# Design review: a minibinder against a DUF1905 protein

A loop proline, just past a phenylalanine and a glycine, was the landmark of this site on a DUF1905 domain-containing protein from Propionibacteriaceae.

Target sequence: MSIHLSAVIAPFGPAGCIELTEDQAASLSTAKQPPVVVTIGGRTARLRISRMSGSPCVFLSKASRAALGVEIGDEVEATVVLDEEERVIIPPRPIQERLDADPALRAAWEKLSYSHQREWAMAVDDAKKDETKQRRVDQMARKLLGSVSG

Starting 92-residue minibinder: MKEKLKKRVLELFEELFDRFGEKNPEIIIKYYIENKKKVDNVDEGSEEEAEKIEKEIFEKIKKEMGKDNELLKEQLEDFGEEFFEKRKKLRQ

Here is the predicted structure of the unmutated complex.
Amino acid sequence: MSIHLSAVIAPFGPAGCIELTEDQAASLSTAKQPPVVVTIGGRTARLRISRMSGSPCVFLSKASRAALGVEIGDEVEATVVLDEEERVIIPPRPIQERLDADPALRAAWEKLSYSHQREWAMAVDDAKKDETKQRRVDQMARKLLGSVSG
Amino acid sequence: MKEKLKKRVLELFEELFDRFGEKNPEIIIKYYIENKKKVDNVDEGSEEEAEKIEKEIFEKIKKEMGKDNELLKEQLEDFGEEFFEKRKKLRQ
């Protein structure tokens, strides 16, 4: 099931927003904040529908707007589909290297939800310095091994 | 070149949303809405008052977003150290 719509990307505080009708959102899912894949001009982003304003909308961070190649104020043609597949996290290299070296850590990583795996992956990828990346991998290792064994 | 204090305070929300908004967009937006009047009027005050407003808002967001989520709380603490260190460099 997919939705095709024309929308102007509206400002909403620190974010952009694409509004949907209730019928459009319901056609995708009855969930309150379903994950979706948004496509604009051949570019895609994995986002969520939110109802903070009382109606369904997709909030777009600065990074999401850059990934989609859009700006606030743009009129766009968007395709929105439910993201039904379990998302696969490919660990960033610093994490992958640590998992390969430590079977207990790999086991703990595999028990994490997609959401938690993504949080760690993003925390490491967002770090600009290799030193910070290693510190965040160390933090992950301490928490996963301490939390599991504790 | 010249930067209004409002733009600087809004940067806090933009960077928080960019880093953490996918998981908790509604908490960040909630605190923007609740503090909109302060943010809109921050140019009437001093740079010190603007920084105080930023820190107060950030502490509230961190407390609410980090409730019952130790990983997110630690990420938010790291974010705050990095963000406010950048503020210190920009003032110099």

Initially, binder helices 1 and 2 gathered around that proline, the target's Pro14, while helix 4 lay against a target helix at Trp120 and Ala123. All structures and outcomes here came from computation, not experiment.

## 1. I33F

Binder Ile33, on helix 2, rested against target Phe12. Replacing it with phenylalanine was predicted to improve binding, and this mutant became the working design. The ring reached target Gly13 as well as Phe12, probably covering the loop more fully. Binder Glu14 also gained a salt bridge to target Lys62.

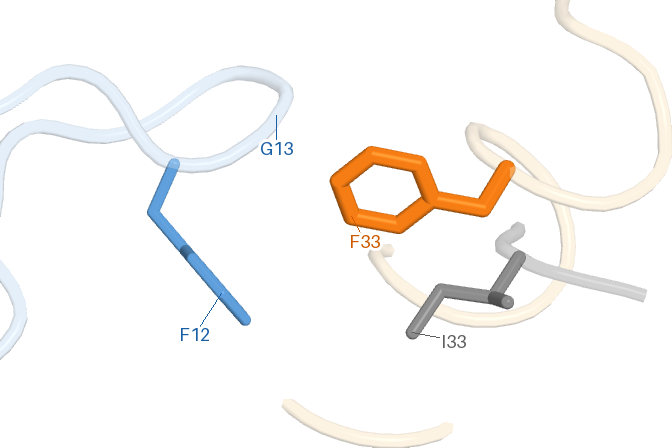
I33F beside target Phe12 and Gly13, with the old side chain in gray, the new one in orange and target residues in blue. These views use one predicted model apiece and draw its polar contacts as dashes; the text goes by what most predictions agree on, which may be fewer bonds.

## 2. E82D

On helix 4, binder Glu82 only grazed target Lys128. Shortening it to aspartate left predicted binding about the same, so Glu82 stayed. Asp82 formed a salt bridge with the lysine, but competition from water may have limited its value.

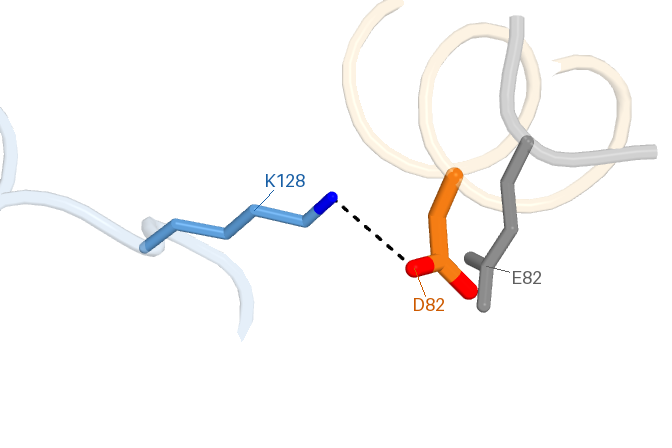
E82D next to target Lys128.

## 3. F17S, D18W and E26I

On helix 1, binder Phe17 contacted target Pro14, Ala15, Phe59 and Ser61, while its neighbor Asp18 hydrogen-bonded to target Ser61 and the backbone of Lys62 and Ala63. Binder Glu26, on helix 2, touched target Met52. Together, the mutations were predicted to impair binding severely and were discarded. The mutant could not be placed reliably on the target. Lost packing and hydrogen bonds were plausible causes, though no single mutation could be blamed.

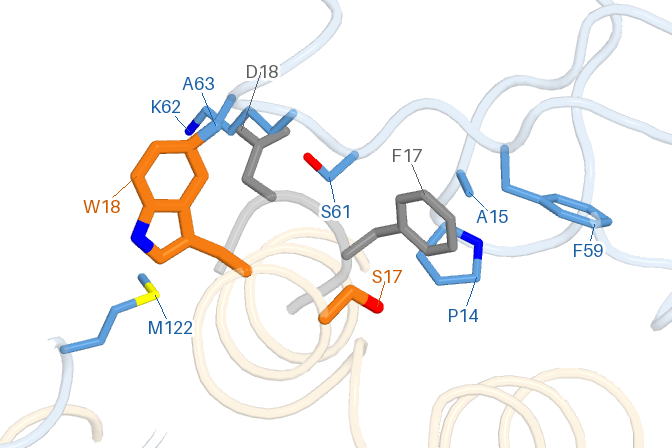
D18W and F17S among target Pro14, Phe59, Ser61, Lys62 and Ala63.

## 4. E74M

Binder Glu74, on helix 4, formed a salt bridge with target Arg135. Methionine here was predicted to improve binding and joined the working design. It lay against target Trp120, Arg136 and Gln139, suggesting that a nonpolar side chain suited the tryptophan's surroundings better than a carboxylate. Elsewhere, binder Glu22 shifted from target Arg118 to Leu47 and Ser61.

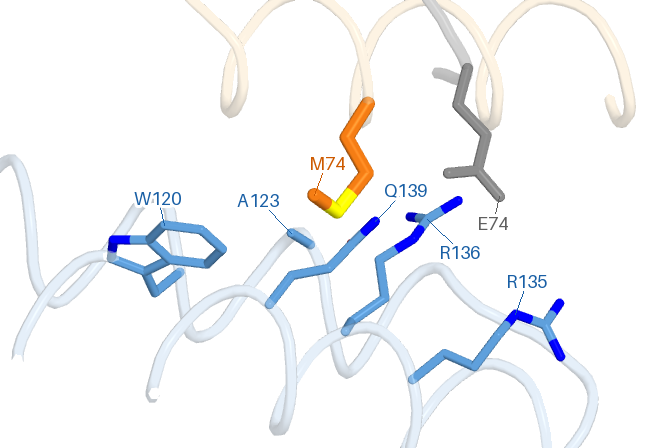
E74M near target Trp120, Arg135, Arg136 and Gln139.

## 5. F17V, P25S and E26I

Binder Phe17 sat among target Pro14, Ala15, Phe59 and Ser61, while Pro25 and Glu26 of helix 2 met target Phe59 and Met52, respectively. A large impairment of binding was predicted for the combination, and the working design stood. No dependable model of the complex emerged. Valine and isoleucine branch close to the backbone and may have fitted poorly, but the three effects could not be separated.

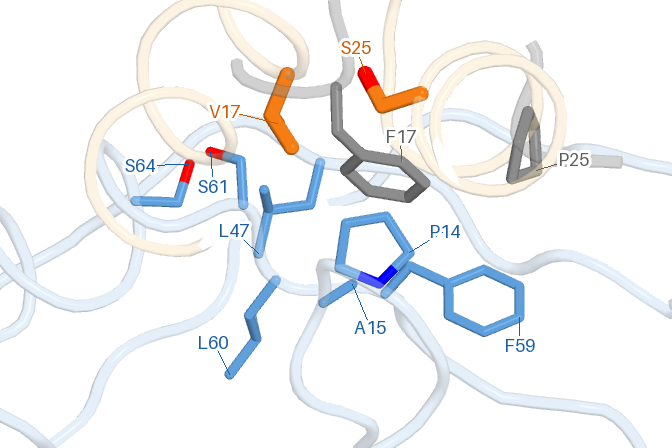
F17V and P25S, overlaid on the earlier design's pose, with target Pro14, Ala15, Phe59 and Ser61.

## 6. I29L

Binder Ile29, on helix 2, occupied a hydrophobic patch formed by target Phe12, Met52 and Phe59. Its isomer leucine was predicted to impair binding and was not kept. Leu29 retained those partners and added target Pro14, so local contacts did not explain the result. Binder Glu14 lost its salt bridge to target Lys62, which may have contributed.

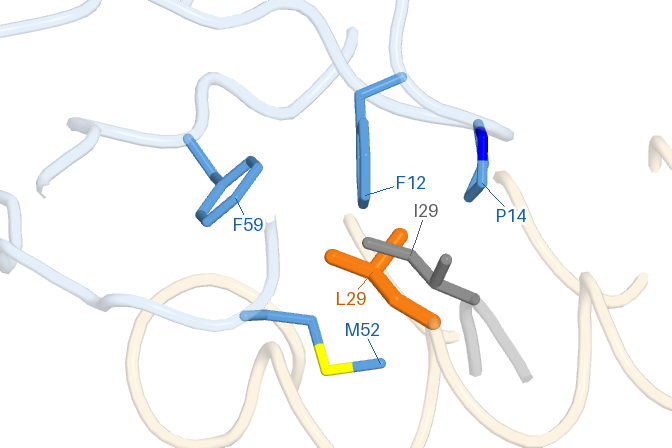
I29L against target Phe12, Pro14, Met52 and Phe59.

## 7. M74L

Binder Met74 leaned on target Trp120, Arg136 and Gln139. With leucine in its place, predicted binding hardly changed, and methionine remained. Leu74 merely brushed target Gln139, so the earlier benefit of E74M may have owed more to removing glutamate than to methionine's particular contacts.

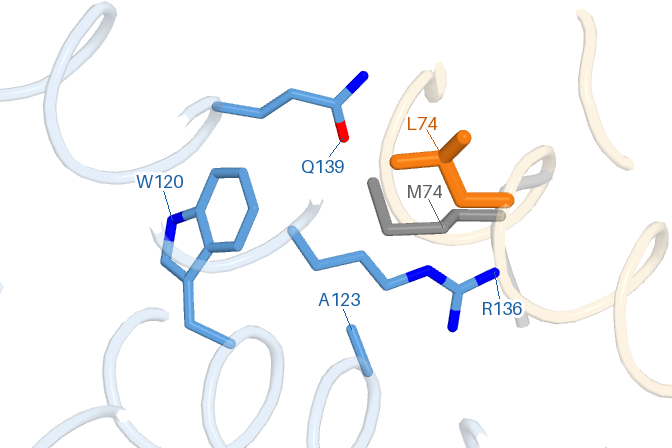
M74L with target Trp120, Arg136 and Gln139.

## 8. K23G

In the binder loop between helices 1 and 2, Lys23 made a salt bridge to target Glu119 and hydrogen bonds to Gln33 and Ser115, but lay near the target's positively charged Arg48 and Arg118. Glycine was predicted neither to improve nor to impair binding appreciably, and was not adopted. Gly23 made only glancing contact with target Arg118. The lysine's attractions and repulsions may have roughly cancelled.

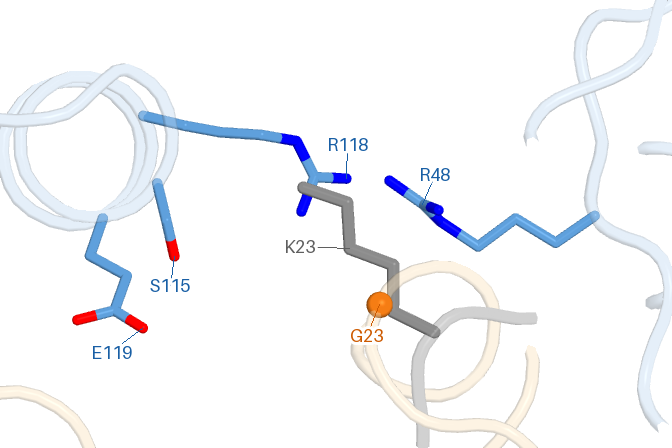
K23G near target Arg48, Ser115, Arg118 and Glu119.

## 9. E22N

In the same loop, binder Glu22 touched target Leu47 and hydrogen-bonded to Ser61 and Ser64. The mutation to asparagine was predicted to impair binding greatly, so glutamate was retained. Asn22 kept just a faint contact with target Leu47. The shorter, neutral side chain probably lacked both the reach for those hydrogen bonds and the charge to complement nearby target arginines.

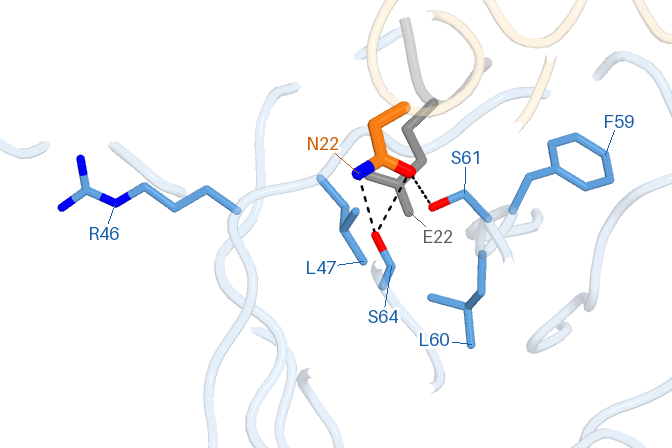
E22N beside target Leu47, Ser61 and Ser64.

## 10. K23E, P25Q and Q75N

Binder Lys23 paired with target Glu119 close to Arg48 and Arg118, and binder Pro25 rested on target Phe59. On helix 4, Gln75 touched target Ala123 and hydrogen-bonded to the Glu119 backbone. This set was predicted to improve binding, and all three mutations entered the working design.

Glu23 lay against target Tyr114 and hydrogen-bonded to Ser115, Gln25 bonded to target Gln33, and Asn75 engaged both the backbone and side chain of target Glu119. Binder Arg19 gained a salt bridge to that glutamate, although it also approached target Arg118. Better charge matching and new hydrogen bonds may have helped, but no mutation was tested alone.

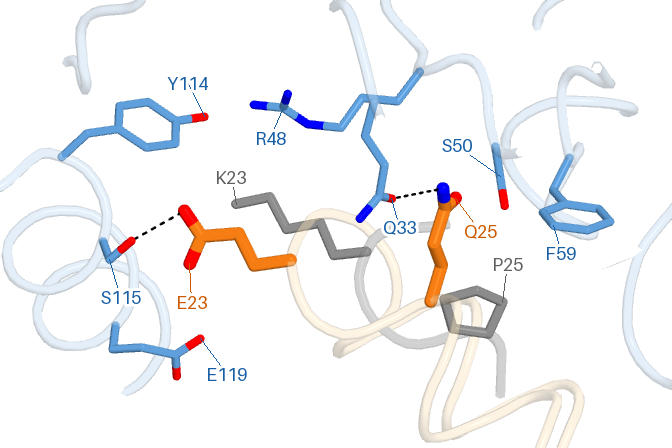
K23E and P25Q with target Gln33, Arg48, Phe59, Tyr114, Ser115 and Glu119.

## 11. F17L

Binder Phe17 now contacted target Ala15, Phe59 and Ser61. Predicted binding improved with leucine, which was carried forward. Leu17 gave up target Phe59 for Pro14, while binder Gln25 settled against target Phe59 and binder Leu10 reached target Pro14. A smaller but still substantial hydrophobic side chain perhaps let helix 1 fit the loop more snugly.

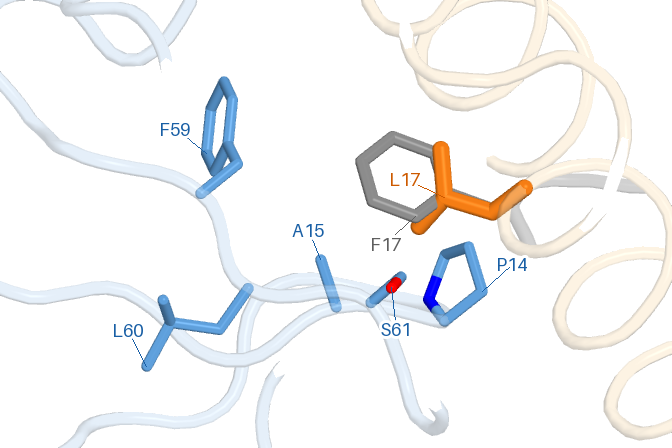
F17L among target Pro14, Ala15, Phe59 and Ser61.

## 12. I29L

In the updated working design, Ile29 still touched target Phe12, Met52 and Phe59. Leucine this time made little difference to predicted binding, and isoleucine stayed. Leu29 again added target Pro14, but binder Glu14 kept its salt bridge. The mutation's cost apparently depended on the surrounding sequence.

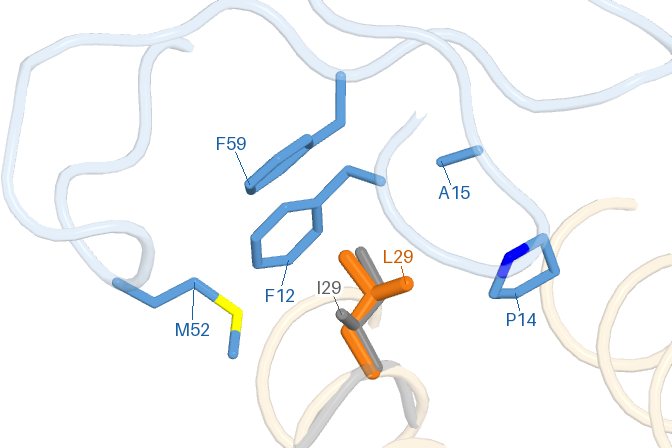
I29L with target Phe12, Pro14, Ala15, Met52 and Phe59.

## 13. L71I

Binder Leu71, on helix 4, nestled against target His116, Glu119 and Trp120. The isoleucine mutant was predicted to bind about equally well and was set aside. Ile71 met the same residues, suggesting that this surface accepted either hydrophobic shape.

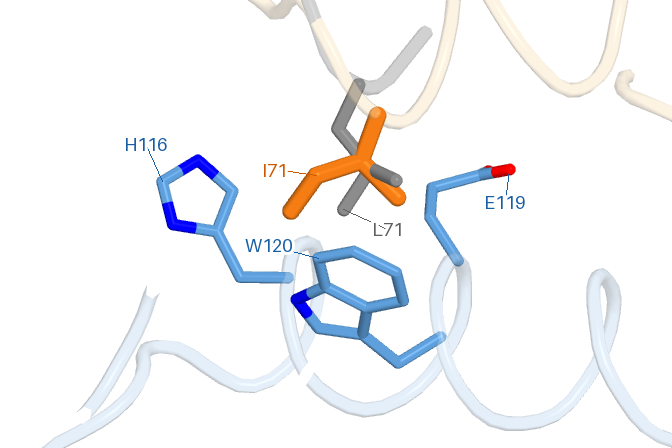
L71I against target His116, Glu119 and Trp120.

## 14. N41K

Binder Asn41, on helix 2, had no lasting contact with the target. Predicted binding was essentially unchanged by lysine, which was not kept. Although some contacts shifted elsewhere, Lys41 found no partner either, probably being too far from the interface.

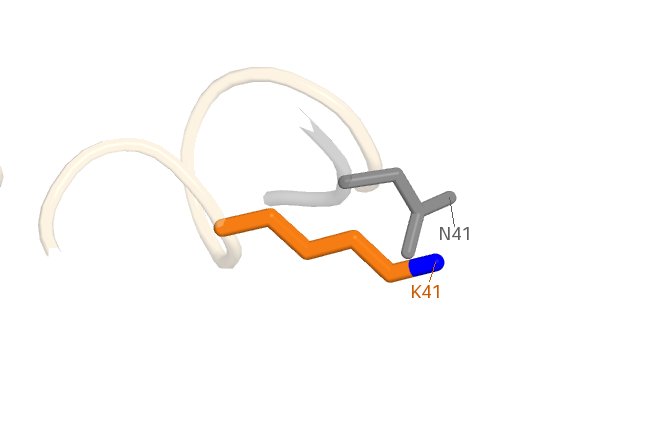
N41K, with no target residue near enough to draw.

## 15. K6E

On helix 1, binder Lys6 did not consistently touch the target. Reversing its charge had no clear effect on predicted binding, leaving the working design as it was. Glu6 also stayed out of contact, presumably too distant for its charge to matter.

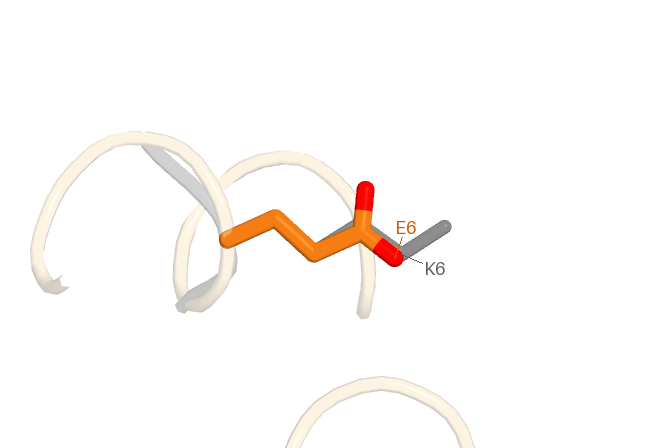
K6E, with no target residue within drawing range.

## What the target favored

The best design carried F17L, K23E, P25Q, I33F, E74M and Q75N. It was predicted to bind far better than the starting design, with a confidently modelled interface.

Final sequence: MKEKLKKRVLELFEELLDRFGEENQEIIIKYYFENKKKVDNVDEGSEEEAEKIEKEIFEKIKKEMGKDNELLKMNLEDFGEEFFEKRKKLRQ

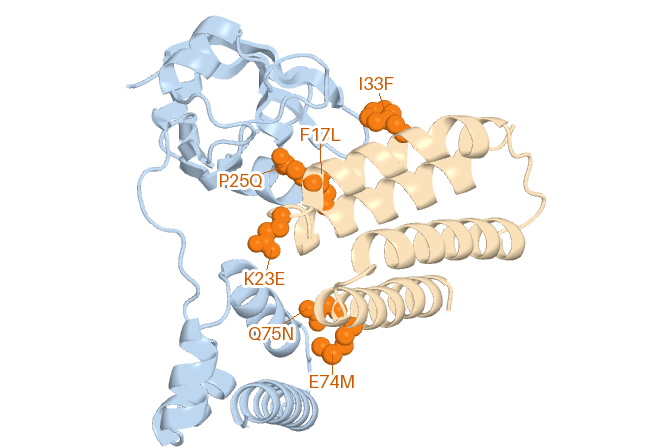
The final complex, with the target in pale blue, the binder in pale orange and mutated side chains as orange spheres.

The predictions favored hydrophobic cover for the target's Phe12–Pro14 loop and neighboring Met52 and Phe59: leucine at binder position 17, isoleucine at 29 and phenylalanine at 33, supported by binder Leu10, Phe13 and Tyr32. Near target Trp120, they favored a nonpolar residue over glutamate at binder position 74 and accepted leucine or isoleucine at 71.

Among polar binder residues, the predictions most clearly supported a long, acidic side chain at 22, which ended up against target Tyr114 and Arg118. Binder Glu23, Gln25 and Asn75 were favored as a set. Binder Asp18 hydrogen-bonded to the target's Ser61–Ala63 segment, though it was never mutated alone.

The predictions argued against E22N, against the combinations that put serine or valine at 17 alongside E26I, and less consistently against I29L. They offered no reward for tightening the contact with target Lys128 or for the charge changes at binder positions 6 and 41.